Designing a minibinder for the ribonuclease P protein component

The surface this binder covers is a patch of beta sheet bordered by helices and loops, on the ribonuclease P protein component from Eubacteriales. The strands offer valine, isoleucine and tyrosine side chains, a neighboring helix adds more tyrosines, and positively charged lysine and arginine lie around the edges. The binder is a helical protein of 80 residues. All structures and outcomes described here are computed predictions, judged at the binding interface, rather than measurements.

Target sequence: MNSSETLKLNKDFKRLYYRGKCAVSHTVVIYVQKNRTGRNRIGLTCGKAVGKAFLRNRAKRLMRESYRTLSPDIKKGYDIVIIARSAIREKKCGDVLKDLRFAMGKLDMLL

Starting binder sequence: QDEMDVLIDVYDELDKLKRENGGKLSVEKAVKLIKRVLKESGASKSTRKFVLEKVGRQFPFFVPDPKEVKQVKKELKDLQ

This is the structural model for those sequences.
């Protein structure tokens, strides 16, 4: 879906951290919270242990690709933050997609 | 942001501890590790409260036994 928005403001990330529902997996942590726009807004970030620019950019690409693949199966109308854990450094897109699907299932976010 | 960095560090250290102990994670070792990460990070009172609450809620991810999860939650509450 090419109409997805990006979460960019630190206050939006913090709101999800404090008020959103959370699921943990091996490579990513996910927070979700229903919004009022009818569309999903996606934020991607990394924990400190992921590393410097190259590794952080790789982690974001893996998460973005996995989200794009899964997005047709994800409920709409939510703010979503996906946070890379250090284990993502040793994983491939298929592994991250598996963890993303697992976490979204735990959050009752799959159609 | 700083509270999320501490929380992710706790999650990563719990996984490492579990790996180092053959896929098992004792309640005693987990609680000691959480205390250490909070102390070394210099976590503020509010960061400490945030981390302890979130780790307690997500602990079943690390240890599926409900009895051990209940024990961890009790011990983490006592740390606040």
């Amino acid at each position: 879906m090419n109409s997805s928005e990006t979460l960019k403001l630190n206050k939006d990330f913090k709101r999800l951290y404090y008020r959103g529902k959370c699921a943990v997996s091996h490579t990513v942590v996910i927070y979700v919270q229903k919004n009022r726009t009818g569309r999903n807004r996606i934020g991607l970030t990394c924990g400190k242990a992921v590393g410097k620019a190259f590794l952080r950019n790789r982690a974001k690409r893996l998460m973005r690709e996995s989200y794009r693949t899964l997005s047709p199966d994800i409920k709409k109308g939510y703010d979503i933050v996906i946070i890379a854990r250090s284990a993502i450094r040793e994983k491939k897109c298929g592994d991250v997609l598996k963890d993303l699907r697992f976490a979204m299932g735990k959050l009752d976010m799959l159609l | 942001q700083d509270e999320m960095d501490v929380l992710i560090d706790v999650y990563d250290e719990l996984d490492k501890l579990k790996r180092e102990n053959g896929g098992k994670l004792s309640v005693e070792k987990a609680v000691k590790l959480i205390k250490r990460v909070l102390k070394e990070s210099g976590a503020s009172k509010s960061t400490r409260k945030f981390v302890l609450e979130k780790v307690g809620r997500q602990f079943p991810f690390f240890v599926p036994d409900p009895k051990e999860v209940k024990q961890v939650k009790k011990e983490l509450k006592d740390l606040q």

The binder presents two helices to the target. On helix 1, M4, I8 and Y11 cover the target's V24, V29, Y31 and I83, while D12 and D15 pair with its R85. On helix 3, F50 and K54 meet the target helix bearing Y17 and Y18, and Q58 and F61 lie along target residues C22 to H26. Each mutant is made from, and compared with, the best design so far, called the template.

The first mutant carries E53F, which replaces a helix 3 glutamate that has no lasting contact with the target. It is a poorer predicted binder, and the template stays. The phenylalanine finds no partner on the target either, so the contacts do not explain the loss.

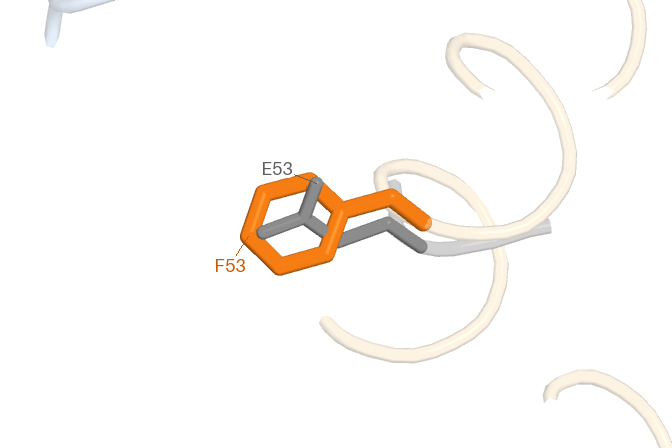
E53F, with the old side chain in gray and the new in orange; target residues, blue in the close-ups, are too distant to appear here. Here and below, any dashes link polar atoms that lie close in one sampled model; the discussion ignores those that don't recur across predictions.

R57K and Q58A come together on helix 3. R57 has no regular partner, while Q58 hydrogen bonds to the backbone of target C22 and rests against C22 and V24. The pair is predicted to boost binding, and this mutant becomes the template. K57 makes no lasting contact and A58 only grazes V24. However, binder K54 gains a hydrogen bond to the backbone of target Y18, and binder F61 trades target S25 for A23 and K106. A smaller residue at 58 may let the helix settle differently, though neither substitution can be credited alone.

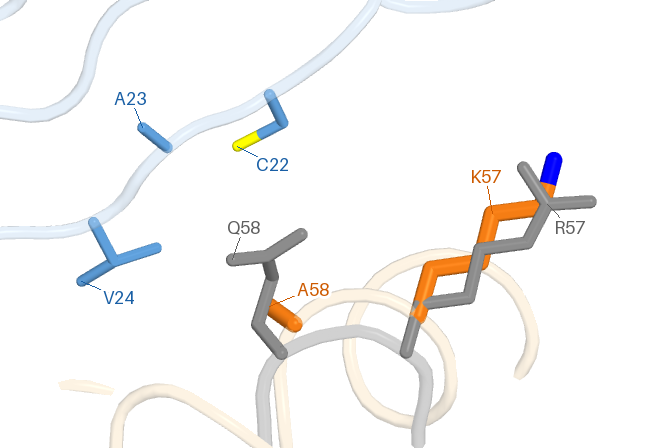
Q58A and R57K, with target residues C22, A23 and V24.

K54Q changes the lysine that now bonds to the backbone of target Y17 and Y18 and leans on Y18. The mutant is expected to be a stronger binder and takes over as the template. Glutamine keeps the backbone bond to Y17, gives up Y18, and both hydrogen bonds to and lies against target Y31. Its amide can donate and accept hydrogen bonds, which probably suits a position between the target's helix and its sheet.

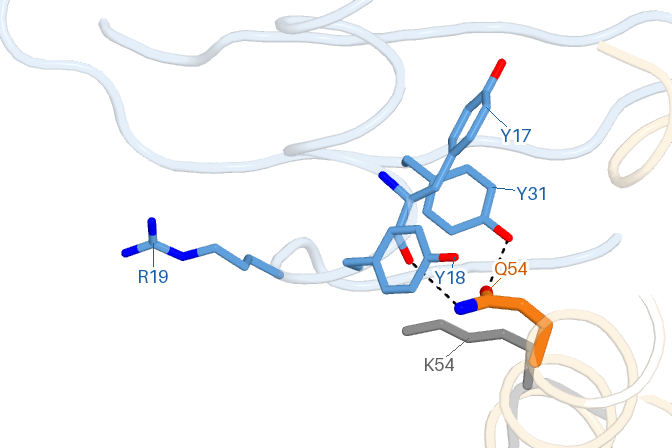
K54Q among target residues Y17, Y18, R19 and Y31.

The next mutant combines D12W and F50E. D12 forms a salt bridge with target R85 and a hydrogen bond with S86, and F50 sits against target Y17 and Y18. This mutant is far less likely to bind, by the model, and is discarded. It cannot be placed reliably on the target, so its contacts are unknown. Losing a charge pair and putting a carboxylate against aromatic rings could each be costly.

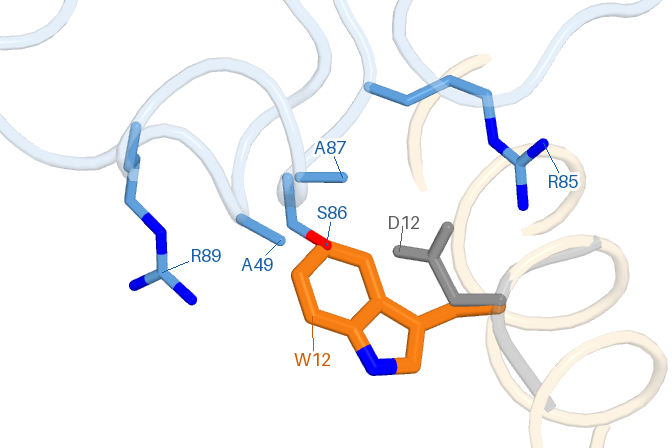
D12W laid onto the template's pose, with target residues A49, R85, S86, A87 and R89.

Y11V replaces a helix 1 tyrosine that covers target V24 and V29 and makes a backbone hydrogen bond with R85. The substitution is expected to reduce affinity greatly. Valine touches only R85, and binder F62 also loses its contact with V24. A short, branched side chain presumably cannot reach across the nonpolar face of the sheet as the ring does.

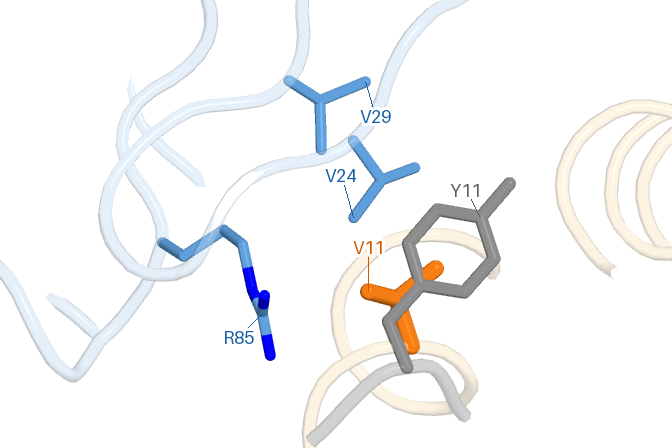
Y11V beside target residues V24, V29 and R85.

K57L and F62A both alter helix 3, where in the current template K57 brushes target Y18 and F62 rests on V24. The result is a much poorer predicted binder. Neither new residue keeps up a contact with the target, although binder E3 gains one with target K14. Removing the large ring is a plausible cause, but its effect cannot be separated from that of K57L.

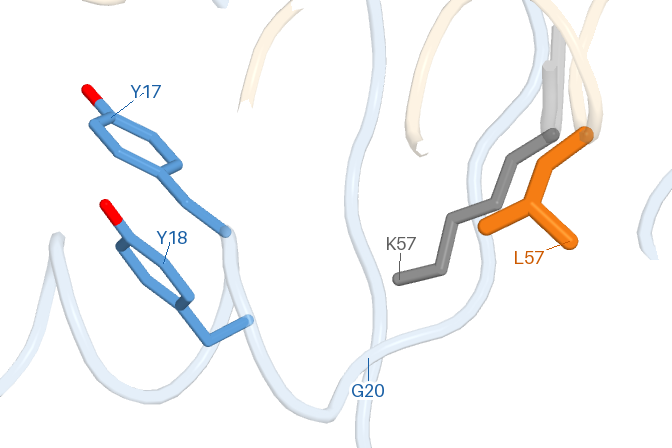
K57L with target residues Y17, Y18 and G20.

In L7E, the residue replaced is a helix 1 leucine in only light contact with target Y31. The substitution is predicted to diminish binding sharply. Glutamate actually adds hydrogen bonds to target Y17 and Y31, but binder M4 and Q54 no longer sit against Y31. The likely lesson is that new hydrogen bonds need not repay the cost of taking a charge out of water and disturbing its neighbors.

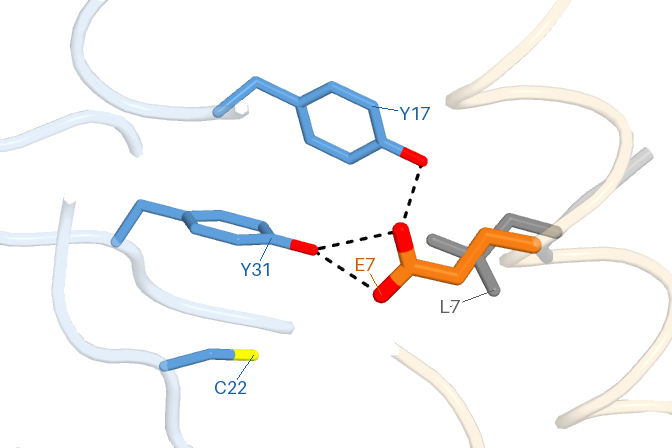
L7E with target residues Y17, C22 and Y31.

Another mutant joins I8W to K57I. In the template, I8 lies against target I83 and R85, and K57 skims Y18. This is expected to be a far weaker binder. Tryptophan spreads over target V29, G47 and I83, while I57 has no lasting contact. Hydrogen bonds disappear elsewhere, including those from binder D5 and Q54 to the backbone of target K48 and Y17, respectively. The bulky ring may push the binder out of position, though K57I could contribute.

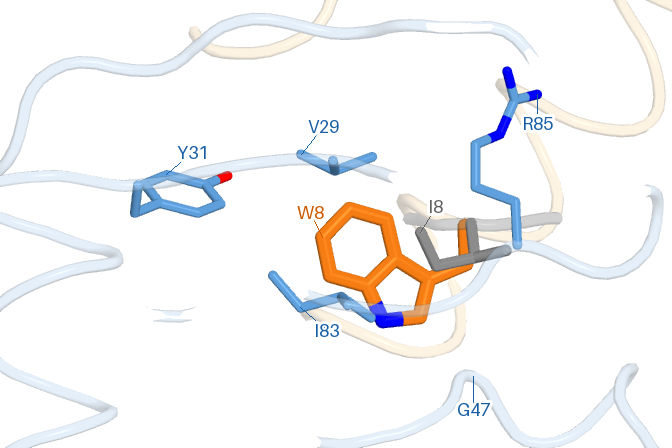
I8W among target residues V29, Y31, G47, I83 and R85.

D9E and F61Y change an aspartate that just reaches target A49 and a phenylalanine lying against target A23, V24 and K106. Predicted binding is about the same, so the template is retained. E9 has no regular partner, and Y61 contacts V24 and S25 while hydrogen bonding to the backbone of target H26. This edge of the site seems to accept either aromatic ring.

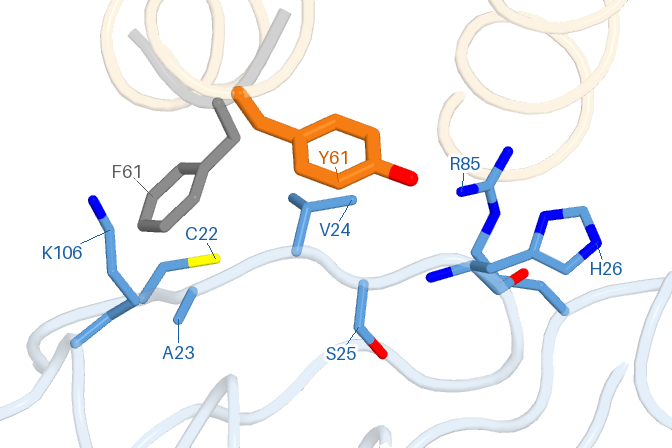
F61Y with target residues C22, A23, V24, S25, H26, R85 and K106.

Q1Y and Q54F replace two glutamines that hydrogen bond to target Y17, Q1 from the binder's N-terminal loop and Q54 from helix 3, where it also engages Y31. By the model, the mutant is much less likely to bind. No dependable bound arrangement emerges from which to read contacts. Phenylalanine cannot make the side-chain hydrogen bonds of Q54, a reasonable explanation that still leaves Q1Y under suspicion.

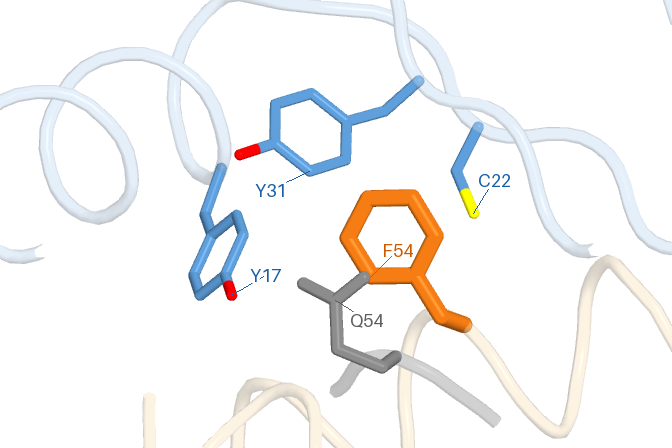
Q54F with target residues Y17, C22 and Y31.

D15S shortens a helix 1 residue that forms a salt bridge with target R85. Expected affinity is essentially unchanged, and the substitution is not carried forward. Serine hydrogen bonds to R85, and binder D12 still supplies a countercharge, which may be enough. The bond from binder Q1 to target Y17 also goes, at no evident cost.

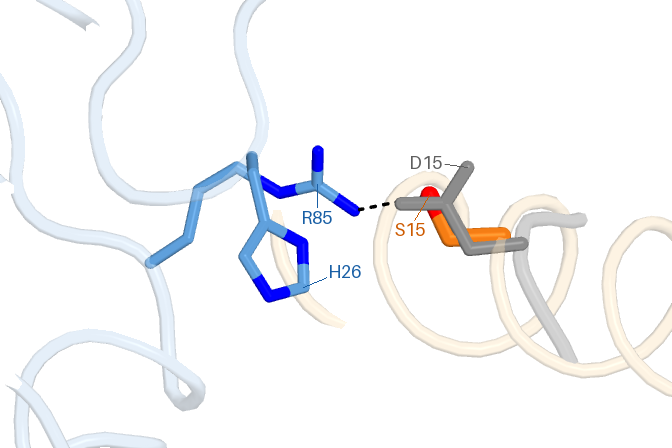
D15S beside target residues H26 and R85.

E3L and D9L exchange two helix 1 acids for leucine. In the template, E3 makes only glancing contact with target K14, and D9 with A49. The mutant is neither a better nor a poorer predicted binder. L3 grazes target Y17 and Y18 and L9 has no lasting contact, so the added nonpolar surface probably stays too exposed to help.

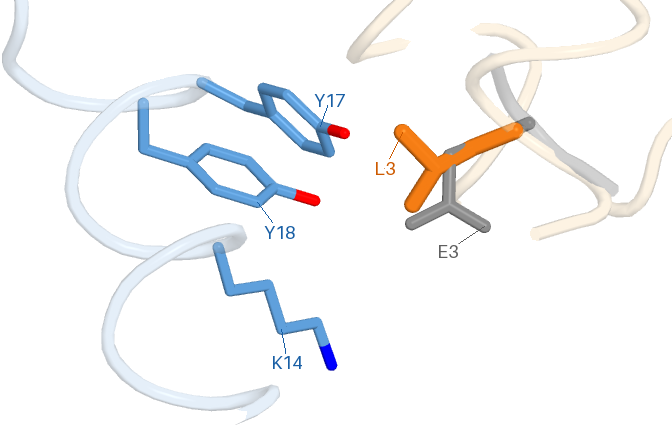
E3L near target residues K14, Y17 and Y18.

D12E lengthens the aspartate that engages target R85 and S86, and comes with E53A at a position out of contact with the target. Together they are expected to reduce affinity substantially. Yet E12 keeps the salt bridge and the bond to S86, even adding one to the S86 backbone, while A53 stays clear of the target. Binder F62 does lose target V24, but the contacts offer little explanation for so large a drop. The longer acid may fit awkwardly, or E53 may matter to the binder itself.

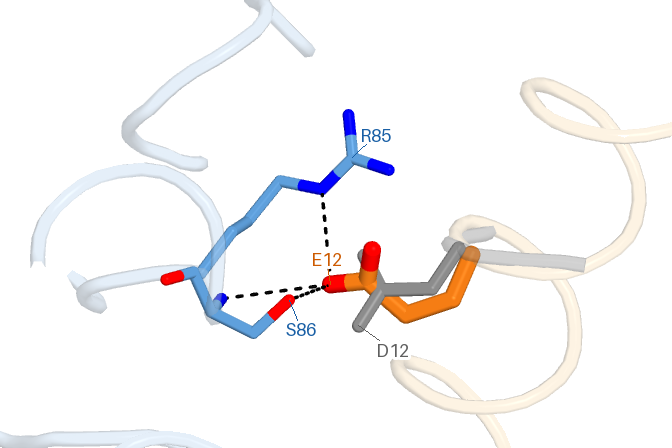
D12E with target residues R85 and S86.

D2N removes a charge at the start of helix 1, from a residue with no regular target partner. The model finds this mutant about as likely to bind as the template. Asparagine also stays out of the interface, and the bond between binder Q1 and target Y17 again appears dispensable.

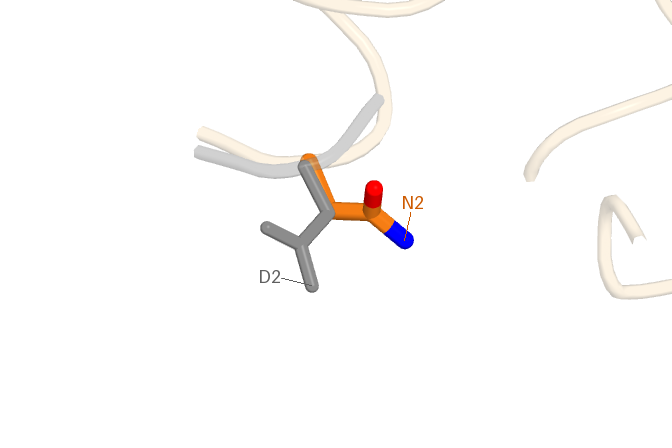
D2N, with no target residue near enough to be drawn.

F50L puts leucine in place of the helix 3 ring that rests on target Y17 and Y18. The mutant is expected to be a much weaker binder. Leucine touches the same tyrosines, but the surroundings shift. Binder M4 and Q54 lose target Y31, which now hydrogen bonds to binder Y11, and M4 and I8 pick up target C46 and G47, respectively. The broad, flat ring probably helps set the binder's position in a way that nonpolar character alone cannot.

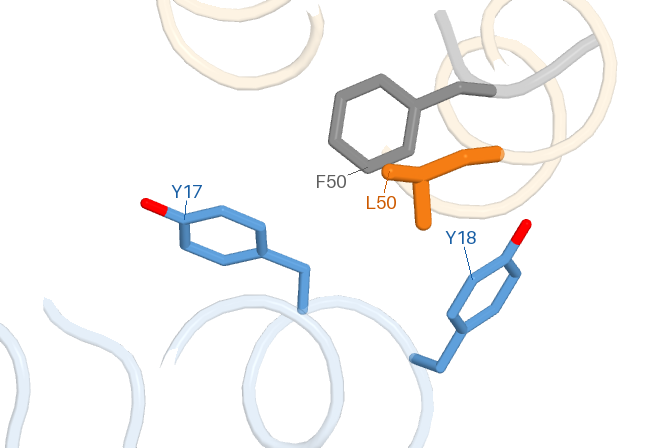
F50L against target residues Y17 and Y18.

Q54H is paired with V72L. Q54 links the backbone of target Y17 with Y31, whereas V72, on helix 4, is out of contact. Predicted binding holds level, and the template stands. Histidine keeps the backbone bond and still lies against Y31, though without hydrogen bonding to it, and L72 stays off the target. Binder D15 and F61 gain target H26 and F102, respectively, while F62 loses V24. Histidine seems to preserve enough of what glutamine does here.

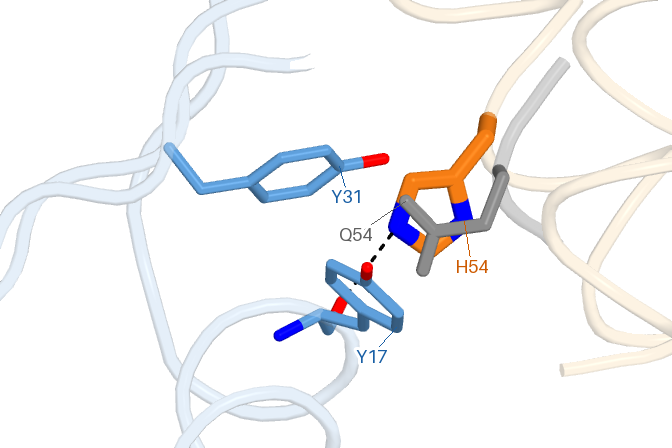
Q54H with target residues Y17 and Y31.

D12N, made alone, turns the aspartate that meets target R85 and S86 into a neutral amide of similar size. It is predicted to diminish binding. Asparagine makes a hydrogen bond to R85 in place of the salt bridge and loses S86. Because the shape changes so little, this is the clearest sign that negative charge is useful at position 12.

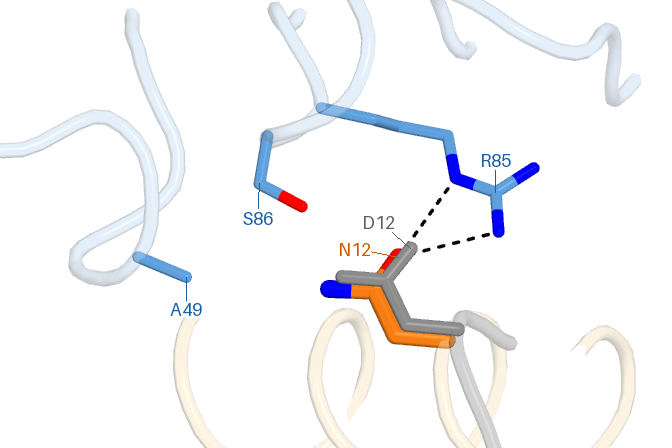
D12N with target residues A49, R85 and S86.

D15S returns alongside S41A, combining a change to the other aspartate paired with target R85 and one at a noncontacting helix 2 serine. The mutant is a comparable predicted binder and is not adopted. S15 again hydrogen bonds to R85, and A41 stays away from the target, supporting the idea that charge matters less at 15 than at 12.

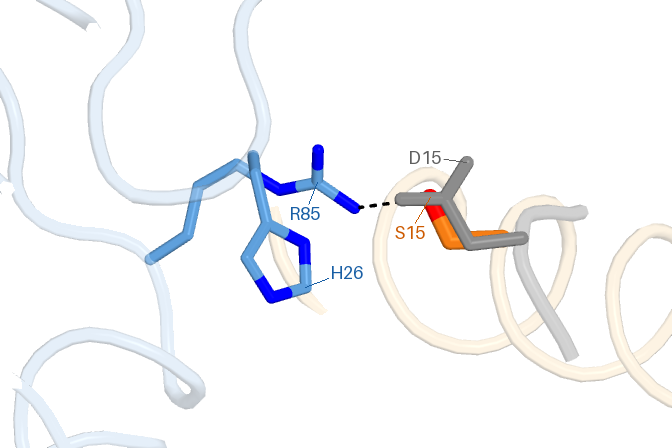
D15S with target residues H26 and R85.

V63N alters a loop valine just past helix 3 that has no lasting target contact. Expected affinity stays much the same. Asparagine makes no contact either, but binder F61 moves from target A23 and K106 to S25, and F62 leaves V24. The exact contacts at this end of the interface appear to be flexible.

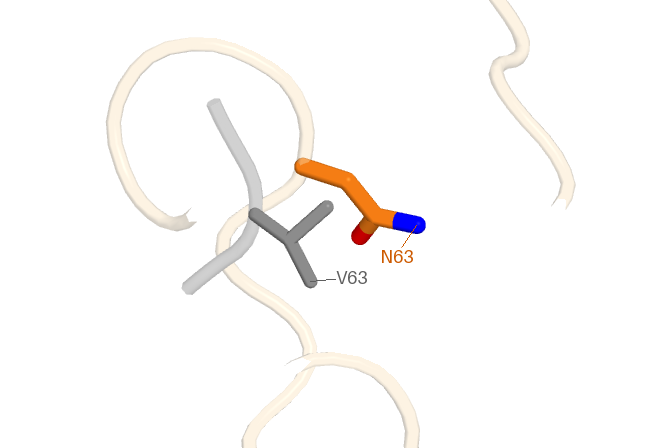
V63N, with no target residue close enough to show.

The best design overall is the template carrying K54Q, R57K and Q58A. It is a far better predicted binder than the starting design, and its interface is modelled with confidence.

Final binder sequence: QDEMDVLIDVYDELDKLKRENGGKLSVEKAVKLIKRVLKESGASKSTRKFVLEQVGKAFPFFVPDPKEVKQVKKELKDLQ

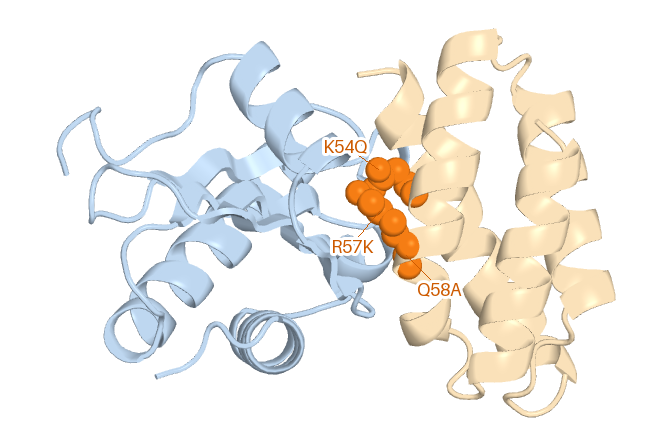
The whole final complex, with the target in pale blue, the binder in pale orange, and the side chains changed by K54Q, R57K and Q58A as orange spheres.

Against this target, the predictions favor a closely fitted, largely nonpolar center. On binder helix 1, that means M4 on target Y17 and Y31, isoleucine at 8 on I83, tyrosine at 11 across V24 and V29, and leucine rather than an acid at 7. Beside this patch, target R85 and S86 are best served by aspartate at binder position 12, while 15 accepts serine as well as aspartate.

On helix 3, the predictions favor phenylalanine at 50 against target Y17 and Y18, and glutamine or histidine at 54 to bond to the Y17 backbone while touching Y31. Lysine at 57 and alanine at 58 are favored as a pair, with aromatic rings retained at 61 and 62 near target V24. They argue against shrinking the rings at 11 or 50, adding negative charge at 7, or removing it at 12. Bulky aromatics at 8, 12 or 54 and aliphatic residues at 57 are also suspect, though seen only in double mutants. Finally, both mutants that replace E53 are poorer predicted binders, so a residue that does not touch the target is not necessarily free to change.